Scientist: The surface this nanobody covers on its target, UniProt Q12XB4, is largely helical, with charged and hydrophobic side chains bordered by strands and loops.

The target sequence is: MLDFVGLGLFDEKDISLKGLEKIHNADKVYVEFYTSILMGTDLEKMEMLYKKKITVLSREDVEQHAEDWLVDAKDSNVVFLTGGDTMVSTTHVDLRLRAADMGIKTTLIHGASIASAICGLSGLQNYRFGKSVTIPHPYVSNRGVRVVSQTPYDTIKNNIEAGLHTAVFLDIDKDKGYMTVNQAMEILLEVEGKLGEGVMVDRLAVGIARAGSPSPVVKADYIEALRDYYLGGPLHIVVIPAELHFVEAEALVKLAGAPEGILENID

The starting nanobody is: EVQLVESGGGVVQPGGSLRLSCAASGFTVSDYDLYWYRQAAGIERELIAYIYSYGTYFYVDSVKGRFTISRDNSENTMYLQMNSLRAEDTGLYYCARVKYTYDSSGYRRFYFDHWGQGTLVTVSS

Predicted structure:
């Protein structure tokens, strides 16, 4: 039997009671940290609280060599842990399909997802979100040319034109680190400087840090001003609102410190 | 001791090119936000371009497409490649380093704590 268990947003305490019960009854417990990271914990803290040895799987172990460990679920209880909610923003449905082909029963034990948490933290309505996007760190190509992805700019533009908010995920890299809201604002403004289409001019953004922690930060301001706002440590995420309903605008002003002038544009 | 030394200025005809250098000592260029300004005779210094420590860069509209800012961390130097030069580009070109403080509301405030001496660019026929 294979149980997929979501770890939630921030630390080892975010697991559900149902998830913890599955771990306690498991013969083997696996985790992957490559789709998401729980910033408030580490493997040692998880093992101490859950009272189970936890084996970390690499992307290769999960995507290319899944049958090497899935076979254990034919005759024992196997738990697979993922940050957030198990299937949200992952390709792990492929593991469920492989398990089904092997005759292995699977279950999902849900955890809190960042996709829903940003709605609560910002006050923006979930049904008003369009396609999400990730801003990658700029890199230098093999020819020595600096490459900055235009895709986030275009995604935001298309969502705004459709009246939809954009959830903007920020890159994580072993060498360049966790992208900050400040760096994300810099990138969007750099691309605006090249394109000149005005998408990022006088554009509101919402910076969110440490969702699920005891002290999250939610700050809304125009992109140029938010570039200079300190949100503290990782993990950061950005939301770019489109046209705001009155309740959404009120929430950004009262809960996220947005400029009061945004209330003048309420439907 | 923190120093910024500009070089590469000179006399060039309209449509010509120059490459300015801003050599830094006493600090690492990739740790700071760095700016290019220019000053024509009788005019206040005007912003031209800047590069953040993260590597993002910006230009004012009057130089977009003609000027390119870059840096070389191995030489601890920032550059300004100036192409398609015009008479209005004539002036003394400075590089500057930014220092930040945070105000009580959490926003950065900055000022330039070090400037170079400038390098003169003259665009004339």
């Amino acid at each position: 039997m294979l149980d997929f268990v979501g770890l939630g947003l921030f630390d080892e305490k975010d697991i559900s009671l149902k998830g913890l019960e599955k771990i306690h009854n498991a013969d083997k417990v696996y985790v992957e940290f490559y789709t998401s990271i729980l910033m408030g914990t580490d493997l040692e803290k998880m093992e101490m609280l859950y009272k189970k040895k936890i084996t970390v799987l690499s992307r290769e172990d999960v995507e290319q060599h899944a049958e090497d460990w899935l076979v254990d679920a034919k005759d024992s209880n196997v738990v697979f842990l993922t940050g957030g909610d198990t299937m949200v923003s992952t390709t792990h449905v492929d593991l469920r399909l492989r398990a089904a082909d092997m005759g292995i029963k699977t279950t999902l034990i849900h955890g809190a997802s960042i996709a829903s948490a940003i709605c609560g933290l910002s006050g923006l309505q979930n049904y008003r979100f369009g396609k999400s996007v990730t801003i990658p760190h700029p890199y230098v190509s093999n020819r020595g040319v600096r490459v900055v992805s235009q895709t986030p700019y275009d995604t935001i533009k298309n969502n705004i034109e459709a009246g939809l908010h954009t959830a903007v995920f920020l890159d994580i890299d072993k060498d360049k680190g966790y992208m900050t809201v400040n760096q994300a604002m810099e990138i969007l403004l750099e691309v605006e400087g090249k394109l000149g289409e005005g998408v990022m001019v006088d554009r509101l953004a919402v910076g969110i840090a440490r969702a699920g922690s005891p002290s999250p930060v939610v700050k809304a301001d125009y992109i140029e001003a938010l570039r200079d706002y300190y949100l503290g440590g990782p993990l950061h995420i950005v939301v770019i609102p489109a046209e705001l309903h009155f309740v959404e605008a009120e929430a950004l002003v009262k809960l996220a410190g947005a400029p009061e002038g945004i209330l003048e544009n309420i439907d | 001791e923190v120093q910024l030394v500009e070089s590469g200025g000179g006399v060039v005809q309209p449509g010509g090119s120059l490459r300015l250098s801003c050599a830094a000592s006493g600090f690492t260029v990739s740790d700071y936000d760095l700016y290019w300004y220019r000053q024509a005779a009788g005019i206040e210094r005007e912003l031209i371009a800047y590069i953040y420590s993260y590597g993002t860069y910006f230009y004012v509209d009057s130089v977009k497409g003609r000027f390119t800012i870059s840096r070389d961390n191995s030489e601890n130097t920032m550059y300004l490649q100036m192409n398609s030069l015009r008479a209005e580009d004539t002036g003394l070109y400075y590089c500057a380093r930014v220092k930040y403080t945070y105000d009580s509301s959490g926003y950065r405030r900055f000022y330039f704590d070090h400037w170079g001496q400038g390098t003169l660019v003259t665009v004339s026929s």

Colleague: Every structure and outcome we discuss is a model's prediction rather than a measurement. Numbering is sequential along each chain, with no antibody scheme. The binder's CDR2 lies against the target helix carrying Glu186 and Glu190, while CDR3 follows the target around Asp228 and Tyr230. Each candidate is built on the best design so far, the template, and compared with it.

Scientist: Is p.Tyr52Phe together with p.Thr56Ser deleterious to binding?

Colleague: Yes, it is predicted to be severely deleterious. In the template, binder Tyr52 rests against target Glu186 and Arg227 and hydrogen-bonds to the arginine. Binder Thr56 hydrogen-bonds to Glu186 and touches target Ile187. The mutations remove a hydroxyl and a methyl group, respectively, and no reliable pose emerges. Either loss could be responsible, and neither mutation is kept.

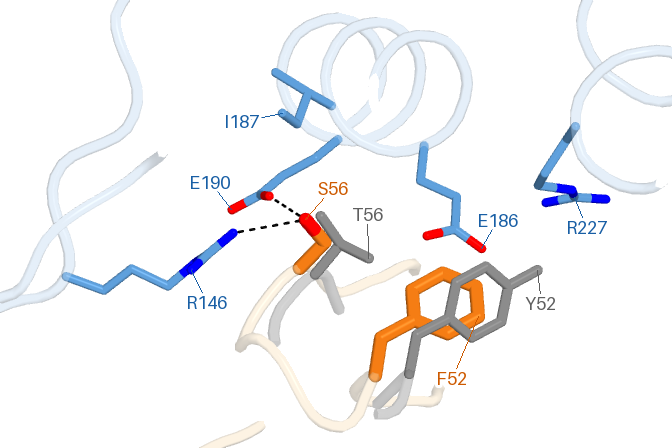
The p.Tyr52Phe and p.Thr56Ser sites with target Glu186, Ile187 and Arg227, showing old side chains in gray, new ones in orange and target residues in blue. Dashes in these pictures mark polar contacts in a single prediction; some don't hold up in repeat predictions, and the text doesn't count them.

Scientist: Consider p.Tyr54Trp with p.Thr56Ser. Does the pair raise, lower or preserve binding?

Colleague: It sharply lowers predicted binding. Binder Tyr54 hydrogen-bonds to target His137 and nestles against Pro138, Gln183 and Ile187. Tryptophan is bulkier and lacks the hydroxyl, so it may fit poorly, but the candidate's placement is uncertain. The serine, common to both pairs, could also be to blame. The template stays.

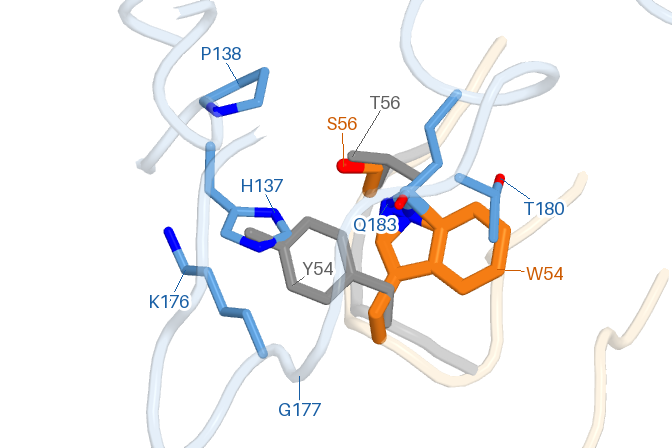
The p.Tyr54Trp and p.Thr56Ser sites, with the old binder laid onto the new pose, near target His137, Pro138 and Gln183.

Scientist: Following p.Gly106Ile, how does the binder compare with the template?

Colleague: It is expected to bind far worse and is set aside. Gly106, in the binder's CDR3, shares a main-chain hydrogen bond with the backbone of target Tyr230. Isoleucine branches right beside the backbone and may disfavor the loop shape that bond needs, though there is no trustworthy pose to confirm this.

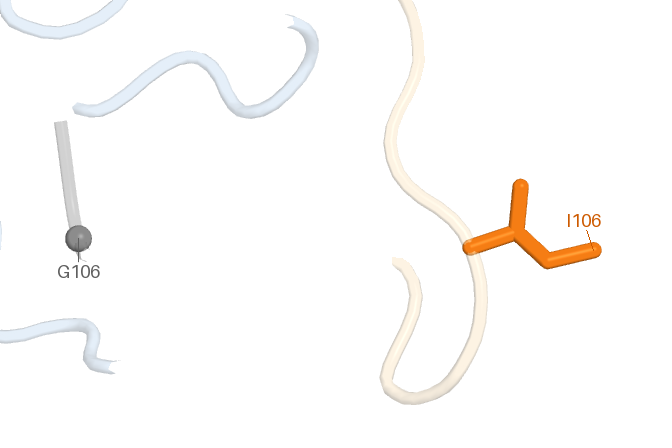
The p.Gly106Ile site, with the old binder laid onto the new pose.

Scientist: Would the p.Thr56Asn candidate outcompete the template for the target?

Colleague: No, the prediction is that it would lose heavily, so threonine stays. Binder Thr56 offers a hydroxyl for target Glu186 and a methyl group suited to target Ile187. Asparagine can hydrogen-bond too, but its polar atoms reach farther and it has no methyl. The candidate finds no convincing placement, suggesting that polarity alone is insufficient here.

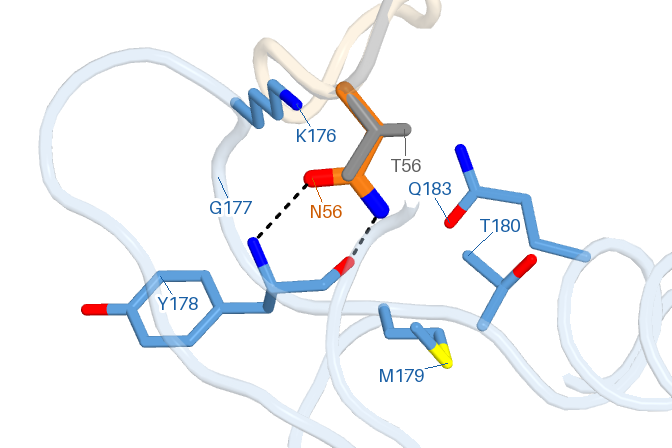
The p.Thr56Asn site, with the old binder laid onto the new pose, near target Met179, Thr180 and Gln183.

Scientist: Does p.Tyr57His sacrifice binding strength?

Colleague: No, predicted strength improves. In CDR2, binder Tyr57 leans on target Arg146 and Glu190. Histidine keeps the Arg146 contact and replaces the packing against Glu190 with a hydrogen bond from its own backbone. The smaller ring may let the loop settle more comfortably against the helix. This candidate becomes the template.

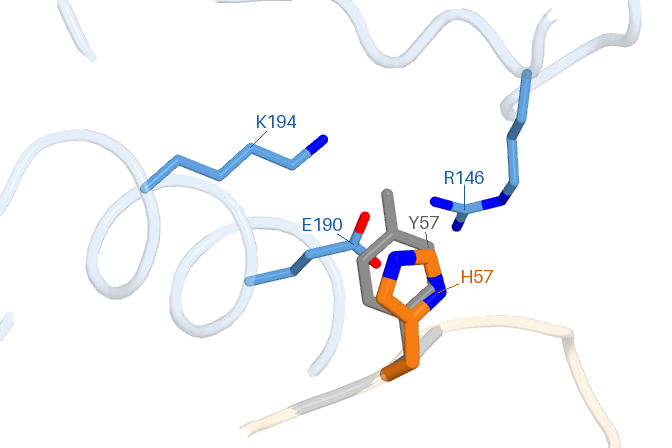
The p.Tyr57His site with target Arg146, Glu190 and Lys194.

Scientist: With His57 in the binder, is p.Thr56Asn deleterious?

Colleague: Yes, strongly so in the prediction. Binder Thr56 now touches target Glu190 as well as Glu186 and Ile187, and still hydrogen-bonds to Glu186. Asparagine again leaves the pose unresolved, so the neighboring histidine does not appear to make it acceptable. The template is unchanged.

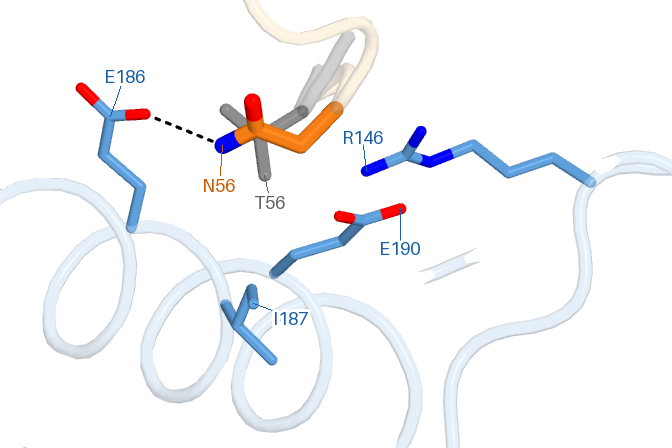
The p.Thr56Asn site with target Arg146, Glu186, Ile187 and Glu190.

Scientist: Consider p.Tyr54His. Does it raise, lower or preserve binding?

Colleague: It greatly lowers computed binding and is dropped. Histidine is aromatic and polar, but shorter than binder Tyr54. It probably cannot both reach target His137 and cover Pro138, Gln183 and Ile187. That remains an inference, because its own contacts cannot be reliably assigned.

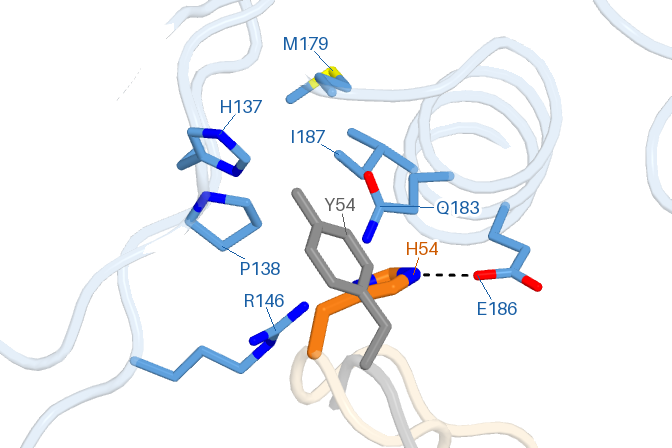
The p.Tyr54His site with target His137, Pro138, Gln183 and Ile187.

Scientist: Following p.Asp33Trp, how does the candidate compare with the template?

Colleague: It is predicted to bind better. Binder Asp33, in CDR1, has no consistent target contact, and tryptophan only grazes target Asp228. Removing a negative charge near that aspartate may help, but the contacts do not really explain the gain. Binder His57 even loses its backbone hydrogen bond to target Glu190. The new template carries Trp33 and His57.

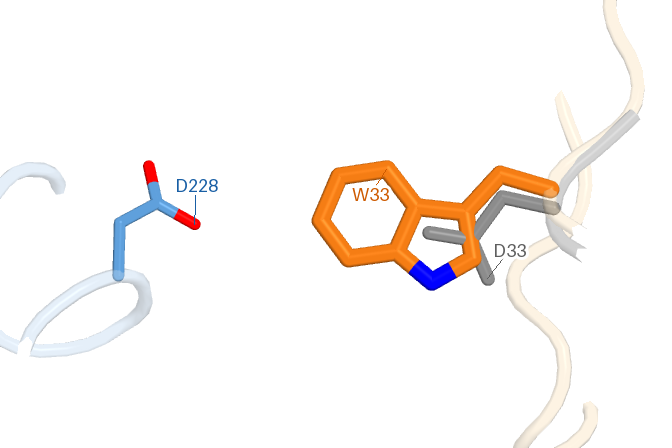
The p.Asp33Trp site with target Asp228.

Scientist: Would p.Thr56Asn on this background outcompete the template?

Colleague: No, it is expected to lose by a wide margin. Binder Thr56 retains its contacts with target Glu186, Ile187 and Glu190, whereas asparagine gives no dependable complex. The same result on three backgrounds points to a local need for threonine's shape and hydroxyl, and threonine is retained.

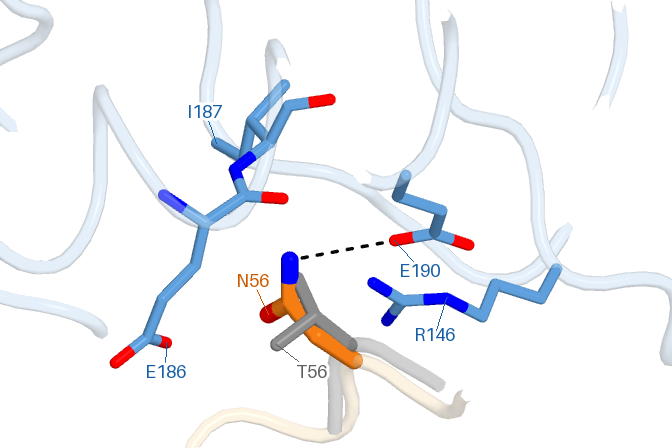
The p.Thr56Asn site beside target Arg146, Glu186, Ile187 and Glu190.

Scientist: Does p.Gly55Gln sacrifice binding strength?

Colleague: Yes, much of the predicted strength is lost. The backbone of binder Gly55 hydrogen-bonds to target Arg146. Glycine permits turns that other residues find costly, so glutamine may distort CDR2 or simply crowd it. The pose is too uncertain to tell which, and glycine stays.

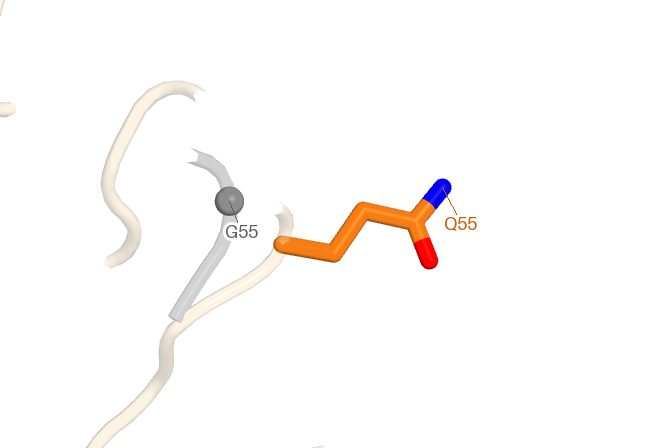
The p.Gly55Gln site, with the old binder laid onto the new pose.

Scientist: Is p.Phe110Tyr deleterious to binding?

Colleague: No, it is modelled as slightly advantageous. The mutation adds a hydroxyl in CDR3, but neither ring makes lasting contact with the target. Elsewhere, the bond from binder Gly55 to target Arg146 disappears. The contacts leave this small gain unexplained. Tyr110 joins Trp33 and His57 in the template.

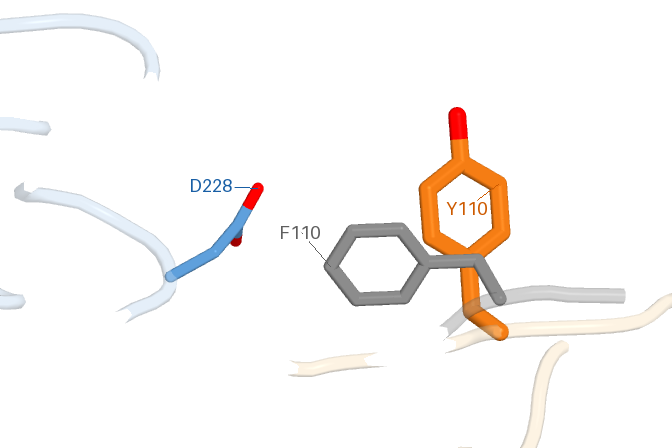
The p.Phe110Tyr site with target Asp228.

Scientist: Consider p.Phe58Ile. Does binding rise, fall or hold?

Colleague: Predicted binding falls steeply. Binder Phe58 spreads its ring across target Glu186, Leu189 and Glu190, whereas isoleucine reaches only Leu189. Binder Thr56 also loses its hydrogen bond to Glu186 and its contact with target Ile187, and binder Tyr54 no longer presses against target His137.

Some contacts appear: binder Tyr50 and Gly55 hydrogen-bond to target Arg227 and Arg146, respectively, and binder Arg108 meets target Asn182. They apparently cannot compensate. The flat ring likely covers the glutamates' carbon stems and helps seat the rest of CDR2, so the template keeps it.

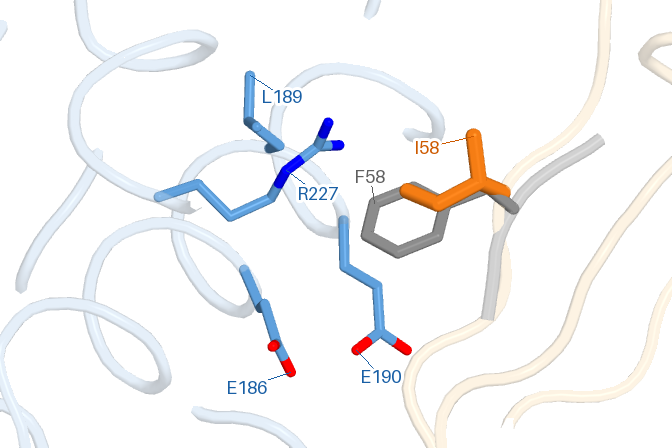
The p.Phe58Ile site with target Glu186, Leu189, Glu190 and Arg227.

Scientist: Following p.Gly106Trp, how does the binder compare with the template?

Colleague: It is predicted to bind comparably. Tryptophan preserves the backbone hydrogen bond with target Tyr230 and lies against target Tyr229 and Tyr230, while binder Tyr54 gains contact with target Glu186. The extra contact brings no clear benefit, so Gly106 stays. Still, a large residue fits here, which suggests that isoleucine's problem is its branching rather than its size.

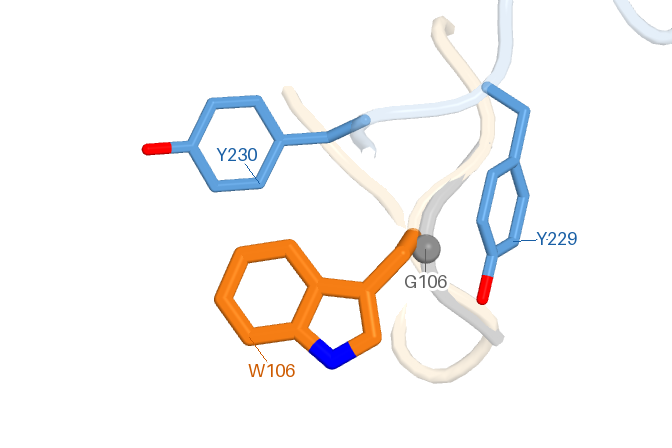
The p.Gly106Trp site with target Tyr229 and Tyr230.

Scientist: Would the p.Arg108Tyr candidate outcompete the template?

Colleague: No, by the prediction it would fall far behind. Binder Arg108, in CDR3, lies against target Asp228, forming both a salt bridge and a backbone-to-backbone hydrogen bond with it. It also hydrogen-bonds to the backbone of target Arg227. Tyrosine cannot supply the positive charge, which plausibly costs the loop an anchor. No credible pose results, and the mutation is not kept.

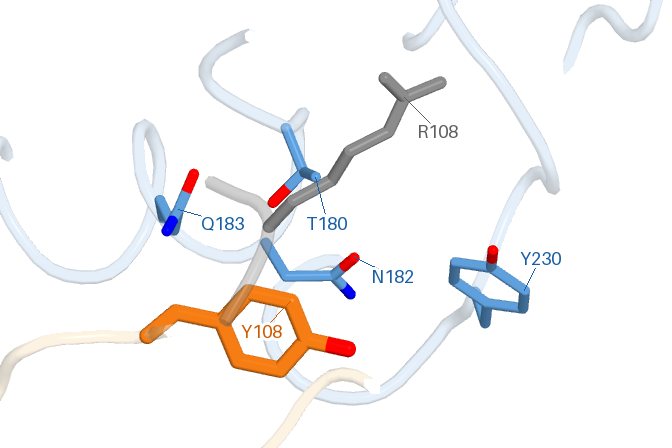
The p.Arg108Tyr site, with the old binder laid onto the new pose, near target Thr180, Asn182, Gln183 and Tyr230.

Scientist: Which candidate ranks highest overall?

Colleague: The one combining p.Asp33Trp, p.Tyr57His and p.Phe110Tyr. It is predicted to bind far better than the start, with a confidently modelled interface.

Its sequence is: EVQLVESGGGVVQPGGSLRLSCAASGFTVSDYWLYWYRQAAGIERELIAYIYSYGTHFYVDSVKGRFTISRDNSENTMYLQMNSLRAEDTGLYYCARVKYTYDSSGYRRYYFDHWGQGTLVTVSS

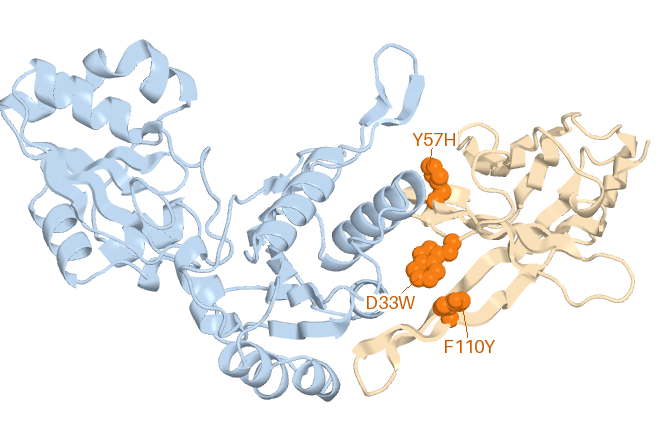
The whole final complex, with the target in pale blue, the binder in pale orange and the side chains that differ from the start as orange spheres.

Scientist: What does this target want from a binder?

Colleague: In CDR2, the predictions favor a tyrosine at 54 reaching target His137, a compact threonine at 56 bonding to target Glu186, and a flat phenylalanine at 58 across the helix. Binder Tyr52 bonds to target Arg227, though its contribution is never isolated. In CDR3, they favor a positive arginine at 108 facing target Asp228, with backbone pairing from 106 and 108. Binder Lys64, Tyr102 and Tyr107 also make contact, but their tolerance for change is untested.

The predicted gains lie around that core: histidine at 57, tryptophan replacing the acid at 33 and, slightly, tyrosine at 110. The predictions argue against shortening the ring at 54, adding glutamine at 55, placing asparagine at 56, putting isoleucine at 58 or 106, or trading the charge at 108 for tyrosine.